# Side-chain requirements for binding Dnd system-associated protein 4

The site on Dnd system-associated protein 4 from Cytophagales poses a problem of mixed chemistry. Its helices expose leucine, valine and alanine close to acidic and basic residues, so a partner must cover apolar surface without stranding charges. The partner here is a helical minibinder of 92 residues. Nothing was assayed: all structures and all effects on binding are model predictions.

Target sequence: MKNLRIYIDKDKHETYEKLVKRGSENPDHYPFQTMKDLFMLAACMGQKYNAFEEITASKDIFSSDVFEEKVDVPVLIAIAFAKEKNLLNLLNNRKVLDIAQGYANGGIVYVVEEIVNNPGKPLDNLVEMVLMD

Starting binder: MDSSYAELREEARPFKAFLRRLLRSDVERITTEDYEEFEERSEEFVEAILSLDEEEAEEIVDEVLVDIQVYRIIHKAYSGDGDDDDRDRRRR

Folding the sequences together gives this model.
Amino acid sequence: MKNLRIYIDKDKHETYEKLVKRGSENPDHYPFQTMKDLFMLAACMGQKYNAFEEITASKDIFSSDVFEEKVDVPVLIAIAFAKEKNLLNLLNNRKVLDIAQGYANGGIVYVVEEIVNNPGKPLDNLVEMVLMD
Amino acid sequence: MDSSYAELREEARPFKAFLRRLLRSDVERITTEDYEEFEERSEEFVEAILSLDEEEAEEIVDEVLVDIQVYRIIHKAYSGDGDDDDRDRRRR
């Protein structure tokens, strides 16, 4: 999955910039190291809560080249498979990413609600999501 | 129906238990072995989803993908690039 761009809605860009701190020495408060990490969580949250929102005013935030083939790409394909129910469409990388972008657009509010709006440190809130699920 | 789907549903519980053990064992000290096991189990789990019927896949995806992402984020937050040696070089 190479040479493609990842888009979010422009009005969500400030949220990404606020939450993502590359190389932070304080993971308790800034667990998201890259834009891709936040995007992947938002896409999975969107899928989980069936929250798909079409992007209307797009903003380019990173290249598909940053996706890790062993872990990121299989997750993206699984999301697309669960939504489209057609294996042939999964050969189209742009369509796989468009699906993920729609789920990330709808899912980012759940990330903010669970991680930022809950009391406590963001990292502790992430741990609680796993332990409580 | 009883093979792939049932197997994945049964694997979801031990996979979550595995993640819980890692999170309880001091996430600042995640070992290379723990990370490699996580990568292998996650990759196998997700690839097996693609072998399911679409209805079955939807049920499993709902349960698992968020947990995978949370663990990856936590691990990356403490590992960084893995070059940080806190024990002996606290002064720089």

Replacements are always in the binder. Each mutant is compared with the parent sequence, meaning the best design up to that point.

## Helix 3 and its neighbours

The first mutant, V61L, alters a helix 3 valine that rests against target Q47. It likely makes the binder tighter than the parent sequence and is carried forward. Leucine meets target A78 instead, while binder A57 reaches target A82 and the backbone of binder L52 hydrogen-bonds to target K85. A modestly longer hydrocarbon probably suits the small, apolar alanine.

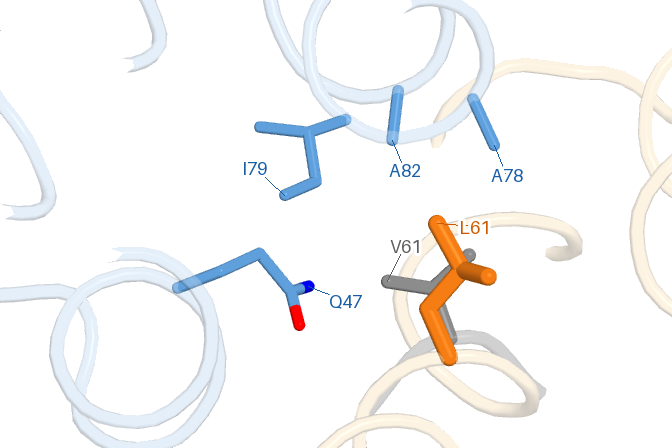
V61L near target Q47, A78, I79 and A82, with the old side chain gray, the new one orange and target residues blue. Throughout, dashed lines are the polar contacts of just the one model drawn; a bond that most other predictions lack is treated as absent in the text.

In E43Y+Q69N+R72W+R87M, the original E43 touches target K70, Q69 lies against target M40, L41 and C44, and R72 forms salt bridges with target E68 and D72; R87 has no lasting partner. The combination is predicted to weaken binding greatly. Y43 moves to target P74, N69 gives up target L41, and W72 touches target E68 and V71 without pairing any charge. The lost salt bridges are a plausible cause, although no replacement is isolated.

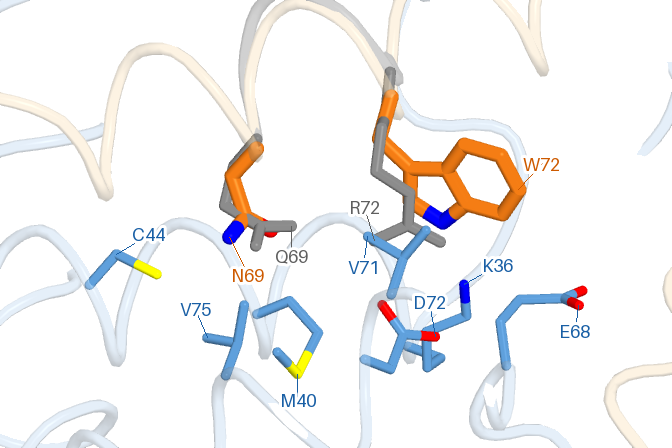
R72W and Q69N among target K36, M40, C44, E68, V71 and D72.

R20V+L65F changes an arginine against target L131 and a leucine seated on target C44, V75 and I79. With this pair included, the binder is expected to fall far short of the parent sequence. Both positions keep their partners and F65 adds target A78, but the hydrogen bond to target K85 from binder L52 disappears. The ring may be too bulky for a seat that leucine already fills.

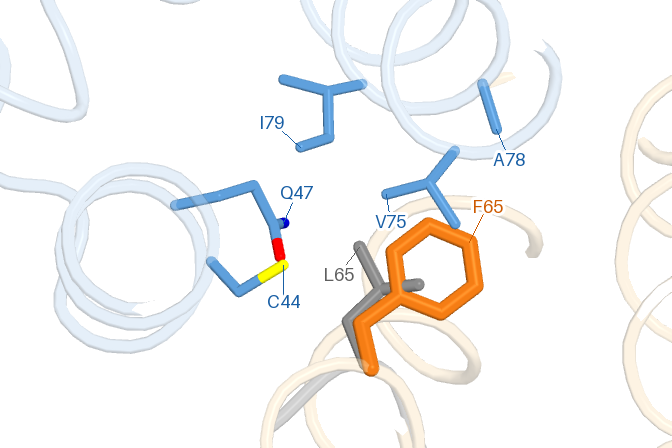
L65F beside target C44, Q47, V75, A78 and I79.

A57I+D62E replaces an alanine facing target F81 and A82 and an aspartate hydrogen-bonded to target Q47. In short, binding is likely much worse. I57 retains the same neighbours, whereas E62 trades the hydrogen bond for contact with target K48. Either crowding at 57 or excess length at 62 could be responsible.

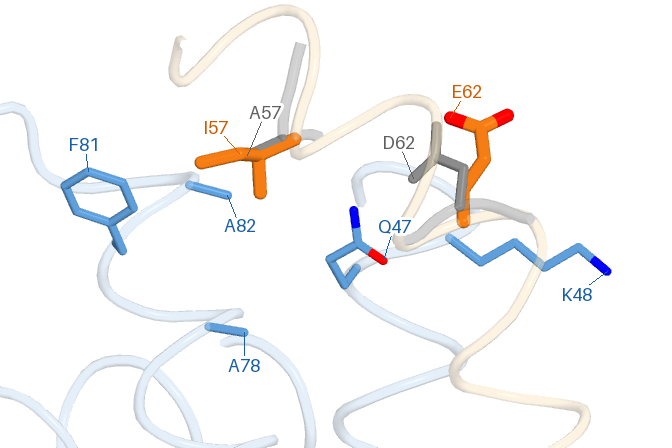
A57I and D62E with target Q47, K48, A78, F81 and A82.

## The target's C-terminal end and charged patch

L23R+E43F removes a leucine lying on target V130 and L131, along with the glutamate at target K70. It likely yields a looser binder than the parent sequence. F43 adds target P74, but R23 loses target V130 and binder R20 leaves target L131. Placing a charge against this apolar patch may cost more than the ring gains.

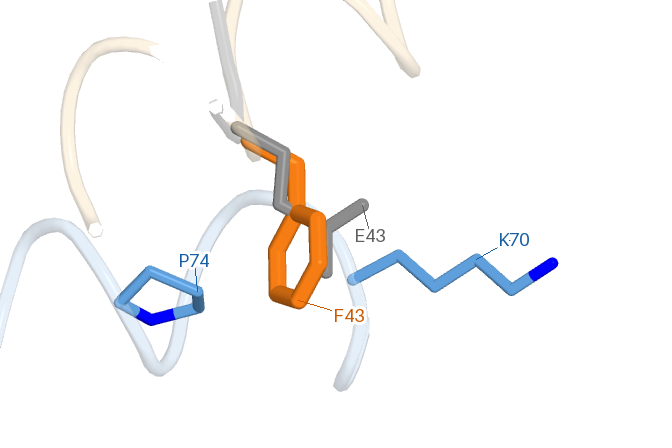
E43F next to target K70 and P74.

In V66M+D67W, the valine contacts target C44, M45 and K48, while the aspartate touches target V130 and sits near the like charge of target D133. The model predicts that the pair sharply weakens binding. W67 hydrogen-bonds to target D133, but M66 abandons target C44 and M45 for M129 and D133. Relieving the repulsion apparently cannot offset the lost valine fit or the added bulk.

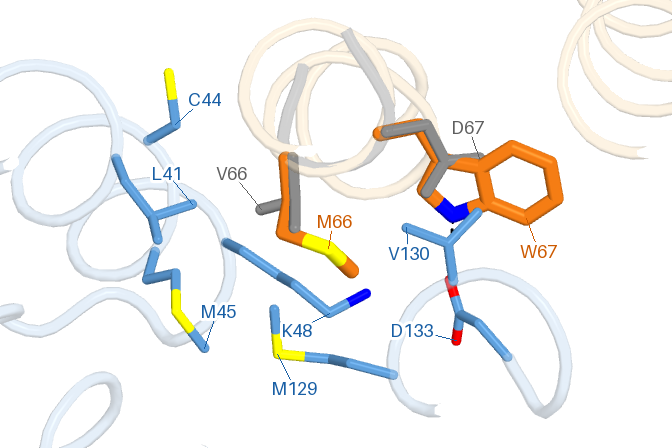
V66M and D67W amid target L41, C44, M45, K48, M129, V130 and D133.

R20L+R72F exchanges the arginine at target L131 and the arginine paired with target E68 and D72. A binder carrying both should, by prediction, underperform the parent sequence. L20 gains target V130, while F72 touches target E68 and V71 but forms no salt bridge. As with tryptophan, an aromatic residue at 72 seems a poor answer to these carboxylates.

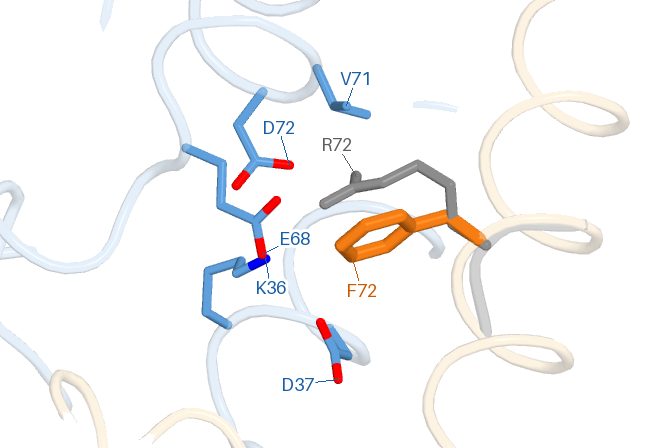
R72F facing target K36, D37, E68, V71 and D72.

E39H alters a helix 2 glutamate that touches target V71 and lies close to the negative charge of target E68. The forecast is much worse binding. Histidine keeps V71 and removes the apparent repulsion, yet the distant contacts of binder L52 with target K85 and binder A57 with target A82 vanish. The local contacts do not explain so large a loss.

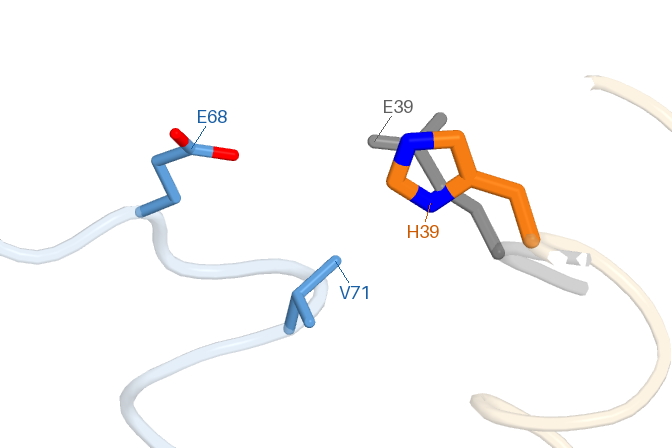
E39H beside target E68 and V71.

E39D+E43L+E58V+L61W changes the glutamates at target V71 and K70, a third that only grazes target Q47, N50 and A82, and the leucine on target A78. It likely makes the binder far looser than the parent sequence. D39 loses steady contact, L43 adds target V71, V58 meets target A82, and W61 still rests on target A78. An oversized tryptophan and a shortened acid at 39 are both suspects.

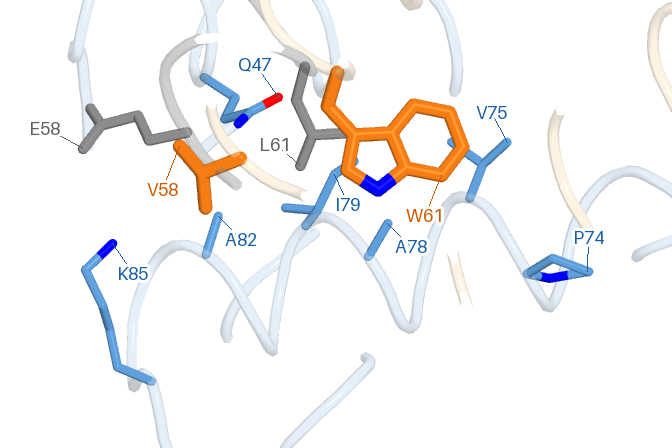
L61W and E58V near target Q47, P74, V75, A78, I79, A82 and K85.

## The start of helix 3 and the face of helix 2

In E54P+D62T, the glutamate touches target A82, E84 and K85, hydrogen-bonding to the K85 backbone, and the aspartate hydrogen-bonds to target Q47. The pair is predicted to improve binding, and this mutant becomes the parent sequence. P54 nestles against target F81, A82 and K85; T62 bonds to target Q47 through both side chain and backbone and touches target K48. Proline is well tolerated at the start of a helix, and threonine stays short and polar, so either may contribute.

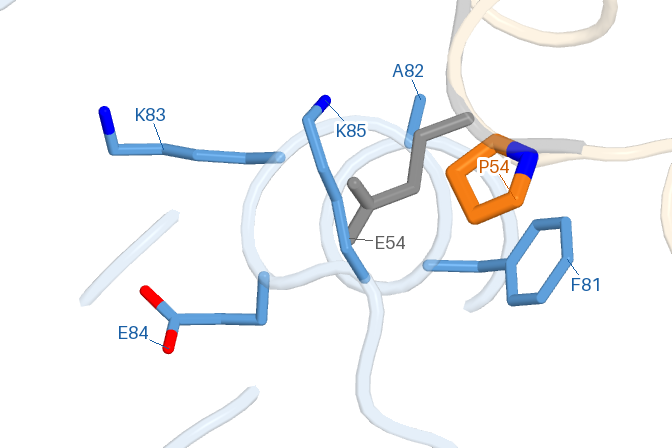
E54P with target F81, A82, K83, E84 and K85.

E43V+P54K+Q69N+A77R replaces that proline, the glutamate at target K70, the glutamine on target M40, L41 and C44, and an alanine skimming target P27, P31 and Q33. With these included, the binder is expected to trail the parent sequence. V43 keeps target K70, and K54 and R77 both hydrogen-bond to the target backbone, the latter at S24 and Y30. However, K54 leaves target F81 and A82, and N69 leaves target C44. The new polar bonds may not repay the lost apolar contact.

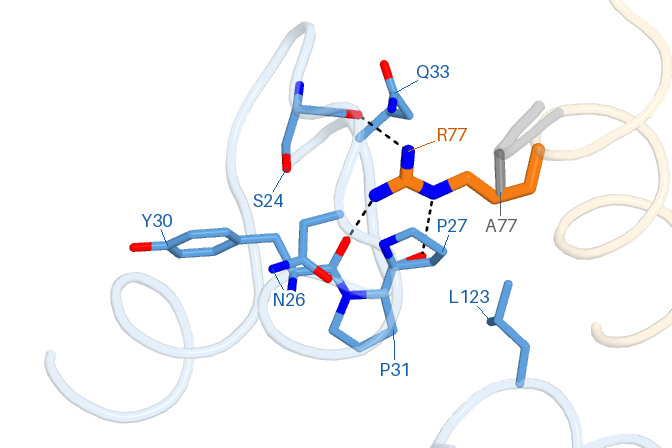
A77R among target S24, N26, P27, Y30, P31, Q33 and L123.

P54F changes only the proline against target F81, A82 and K85. The likely result is much worse binding. Phenylalanine lies on target K85 and L87, the binder shifts its position, and binder R20 loses target V130 and L131. The large ring probably cannot occupy the compact seat of proline.

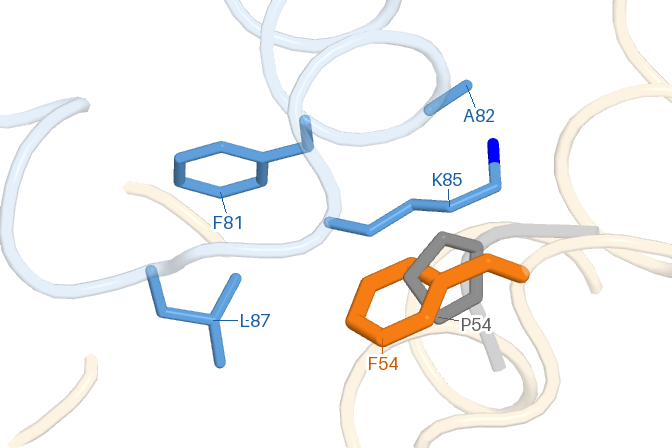
P54F near target F81, A82, K85 and L87.

In R24M+F38I+E39D+E40P, the original R24 touches target L131, F38 and E39 share target V71, E39 also meets target K70, and E40 brushes that lysine. This set likely makes the binder far looser than the parent sequence. M24 scarcely reaches target L131, I38 and P40 make no steady contact, and D39 loses target K70. Shorter side chains appear to withdraw from the surface, and a proline inside helix 2 may distort it.

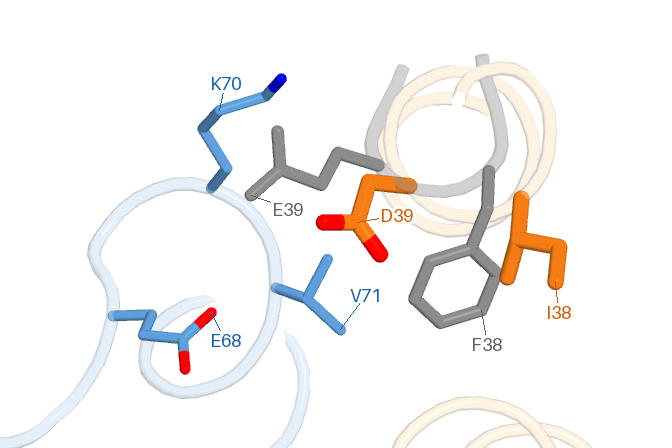
E39D and F38I with target E68, K70 and V71.

## The distal half of helix 3 and the adjoining loop

V70L+Y71F+R72K+D88R alters a valine on target L126 and V130, the arginine now bridging target D37, E68 and D72, and two residues without steady target contacts. It is predicted to improve binding and becomes the parent sequence. L70 extends to target L41 and M129, K72 keeps salt bridges with target D37 and D72, and binder Q69 gains a hydrogen bond to the backbone of target V71. F71 and R88 remain unengaged. Fuller apolar packing with the positive charge preserved is a reasonable explanation, though the contributions cannot be separated.

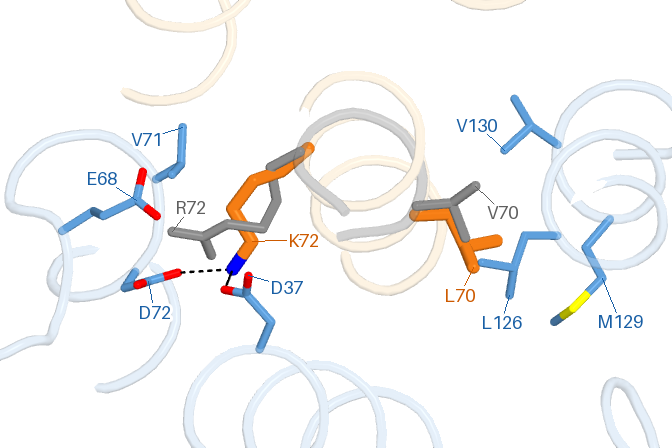
R72K and V70L among target D37, E68, V71, D72, L126, M129 and V130.

R20V+E43T+E58F+D81R replaces the residues at target L131 and K70, a glutamate that now forms a salt bridge with target K85, and a loop aspartate just short of target G23 and Q33. With these replacements, the binder is expected to track the parent sequence closely, and they are not retained. T43 hydrogen-bonds to the backbone of target K70, F58 covers target Q47, N50 and A82, and R81 pairs with target D28. The salt bridge at 58 and a hydrogen bond from binder T62 to target Q47 are lost, so gains and losses may cancel. The tolerance of R20V here also points toward L65F in the earlier pair.

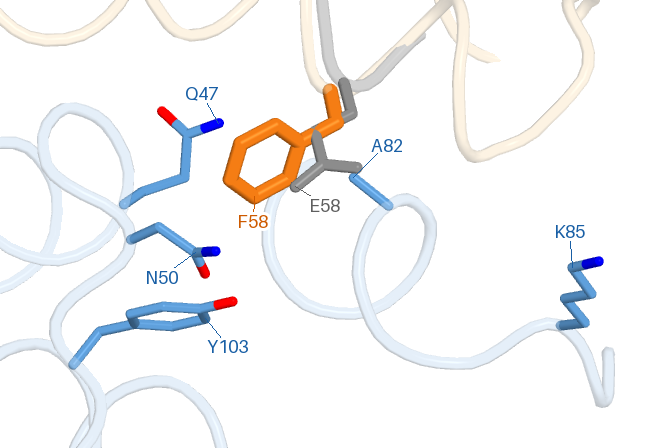
E58F beside target Q47, N50, A82, K85 and Y103.

D81A+D84E changes that same loop aspartate and another with no stable partner. Binding is likely unchanged, and the parent sequence stands. A81 only grazes target P27 and E84 remains free, consistent with both lying outside the working interface.

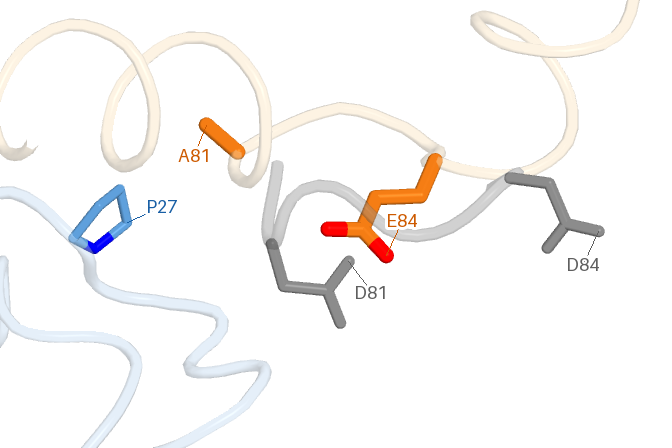
D81A and D84E with target P27, the old binder laid onto the new pose.

## What the site asks of a binder

The best design carries E54P+V61L+D62T+V70L+Y71F+R72K+D88R. It is predicted to bind far better than the starting binder, through a confidently modelled interface.

Final binder: MDSSYAELREEARPFKAFLRRLLRSDVERITTEDYEEFEERSEEFVEAILSLDPEEAEEILTEVLVDIQLFKIIHKAYSGDGDDDDRRRRRR

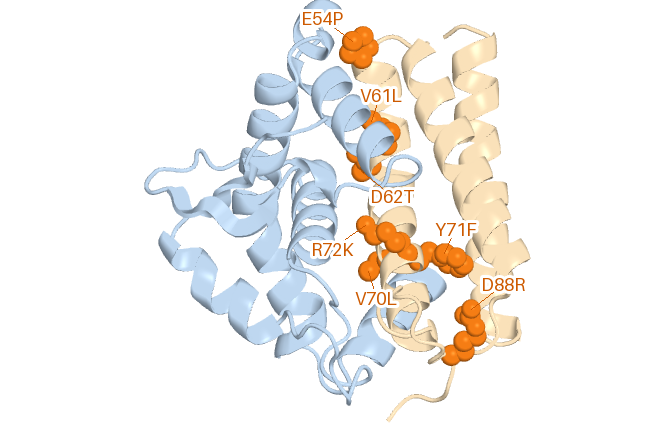
The final complex, with the target pale blue, the binder pale orange and side chains that differ from the start as orange spheres.

The predictions favor an interface carried by helix 3, with medium-sized aliphatic residues along its centre. Binder L61 covers target A78, L65 and V66 flank target C44, and L70 spans target L41, L126, M129 and V130, with I73 and I74 continuing the apolar stripe. At the start of the helix, compact P54 and A57 suit target F81, and a short hydrogen-bonding residue at 62 suits target Q47. Toward the other end, the favored designs keep Q69 and positive charges at 72 and 76 for target D37, E68 and D72. The other helices add L23 at target V130, and F38 and E39 at target V71.

The clearest things to avoid are phenylalanine at 54 and histidine at 39, each predicted to be very costly alone. Combined mutants also argue against aromatic residues at 61, 65, 67 and 72, and against shortening 39 or 69. The binder's loop positions 81 and 84 appear permissive. Across the site, the predictions reward side chains of fitting size and charge more consistently than they reward additional contacts.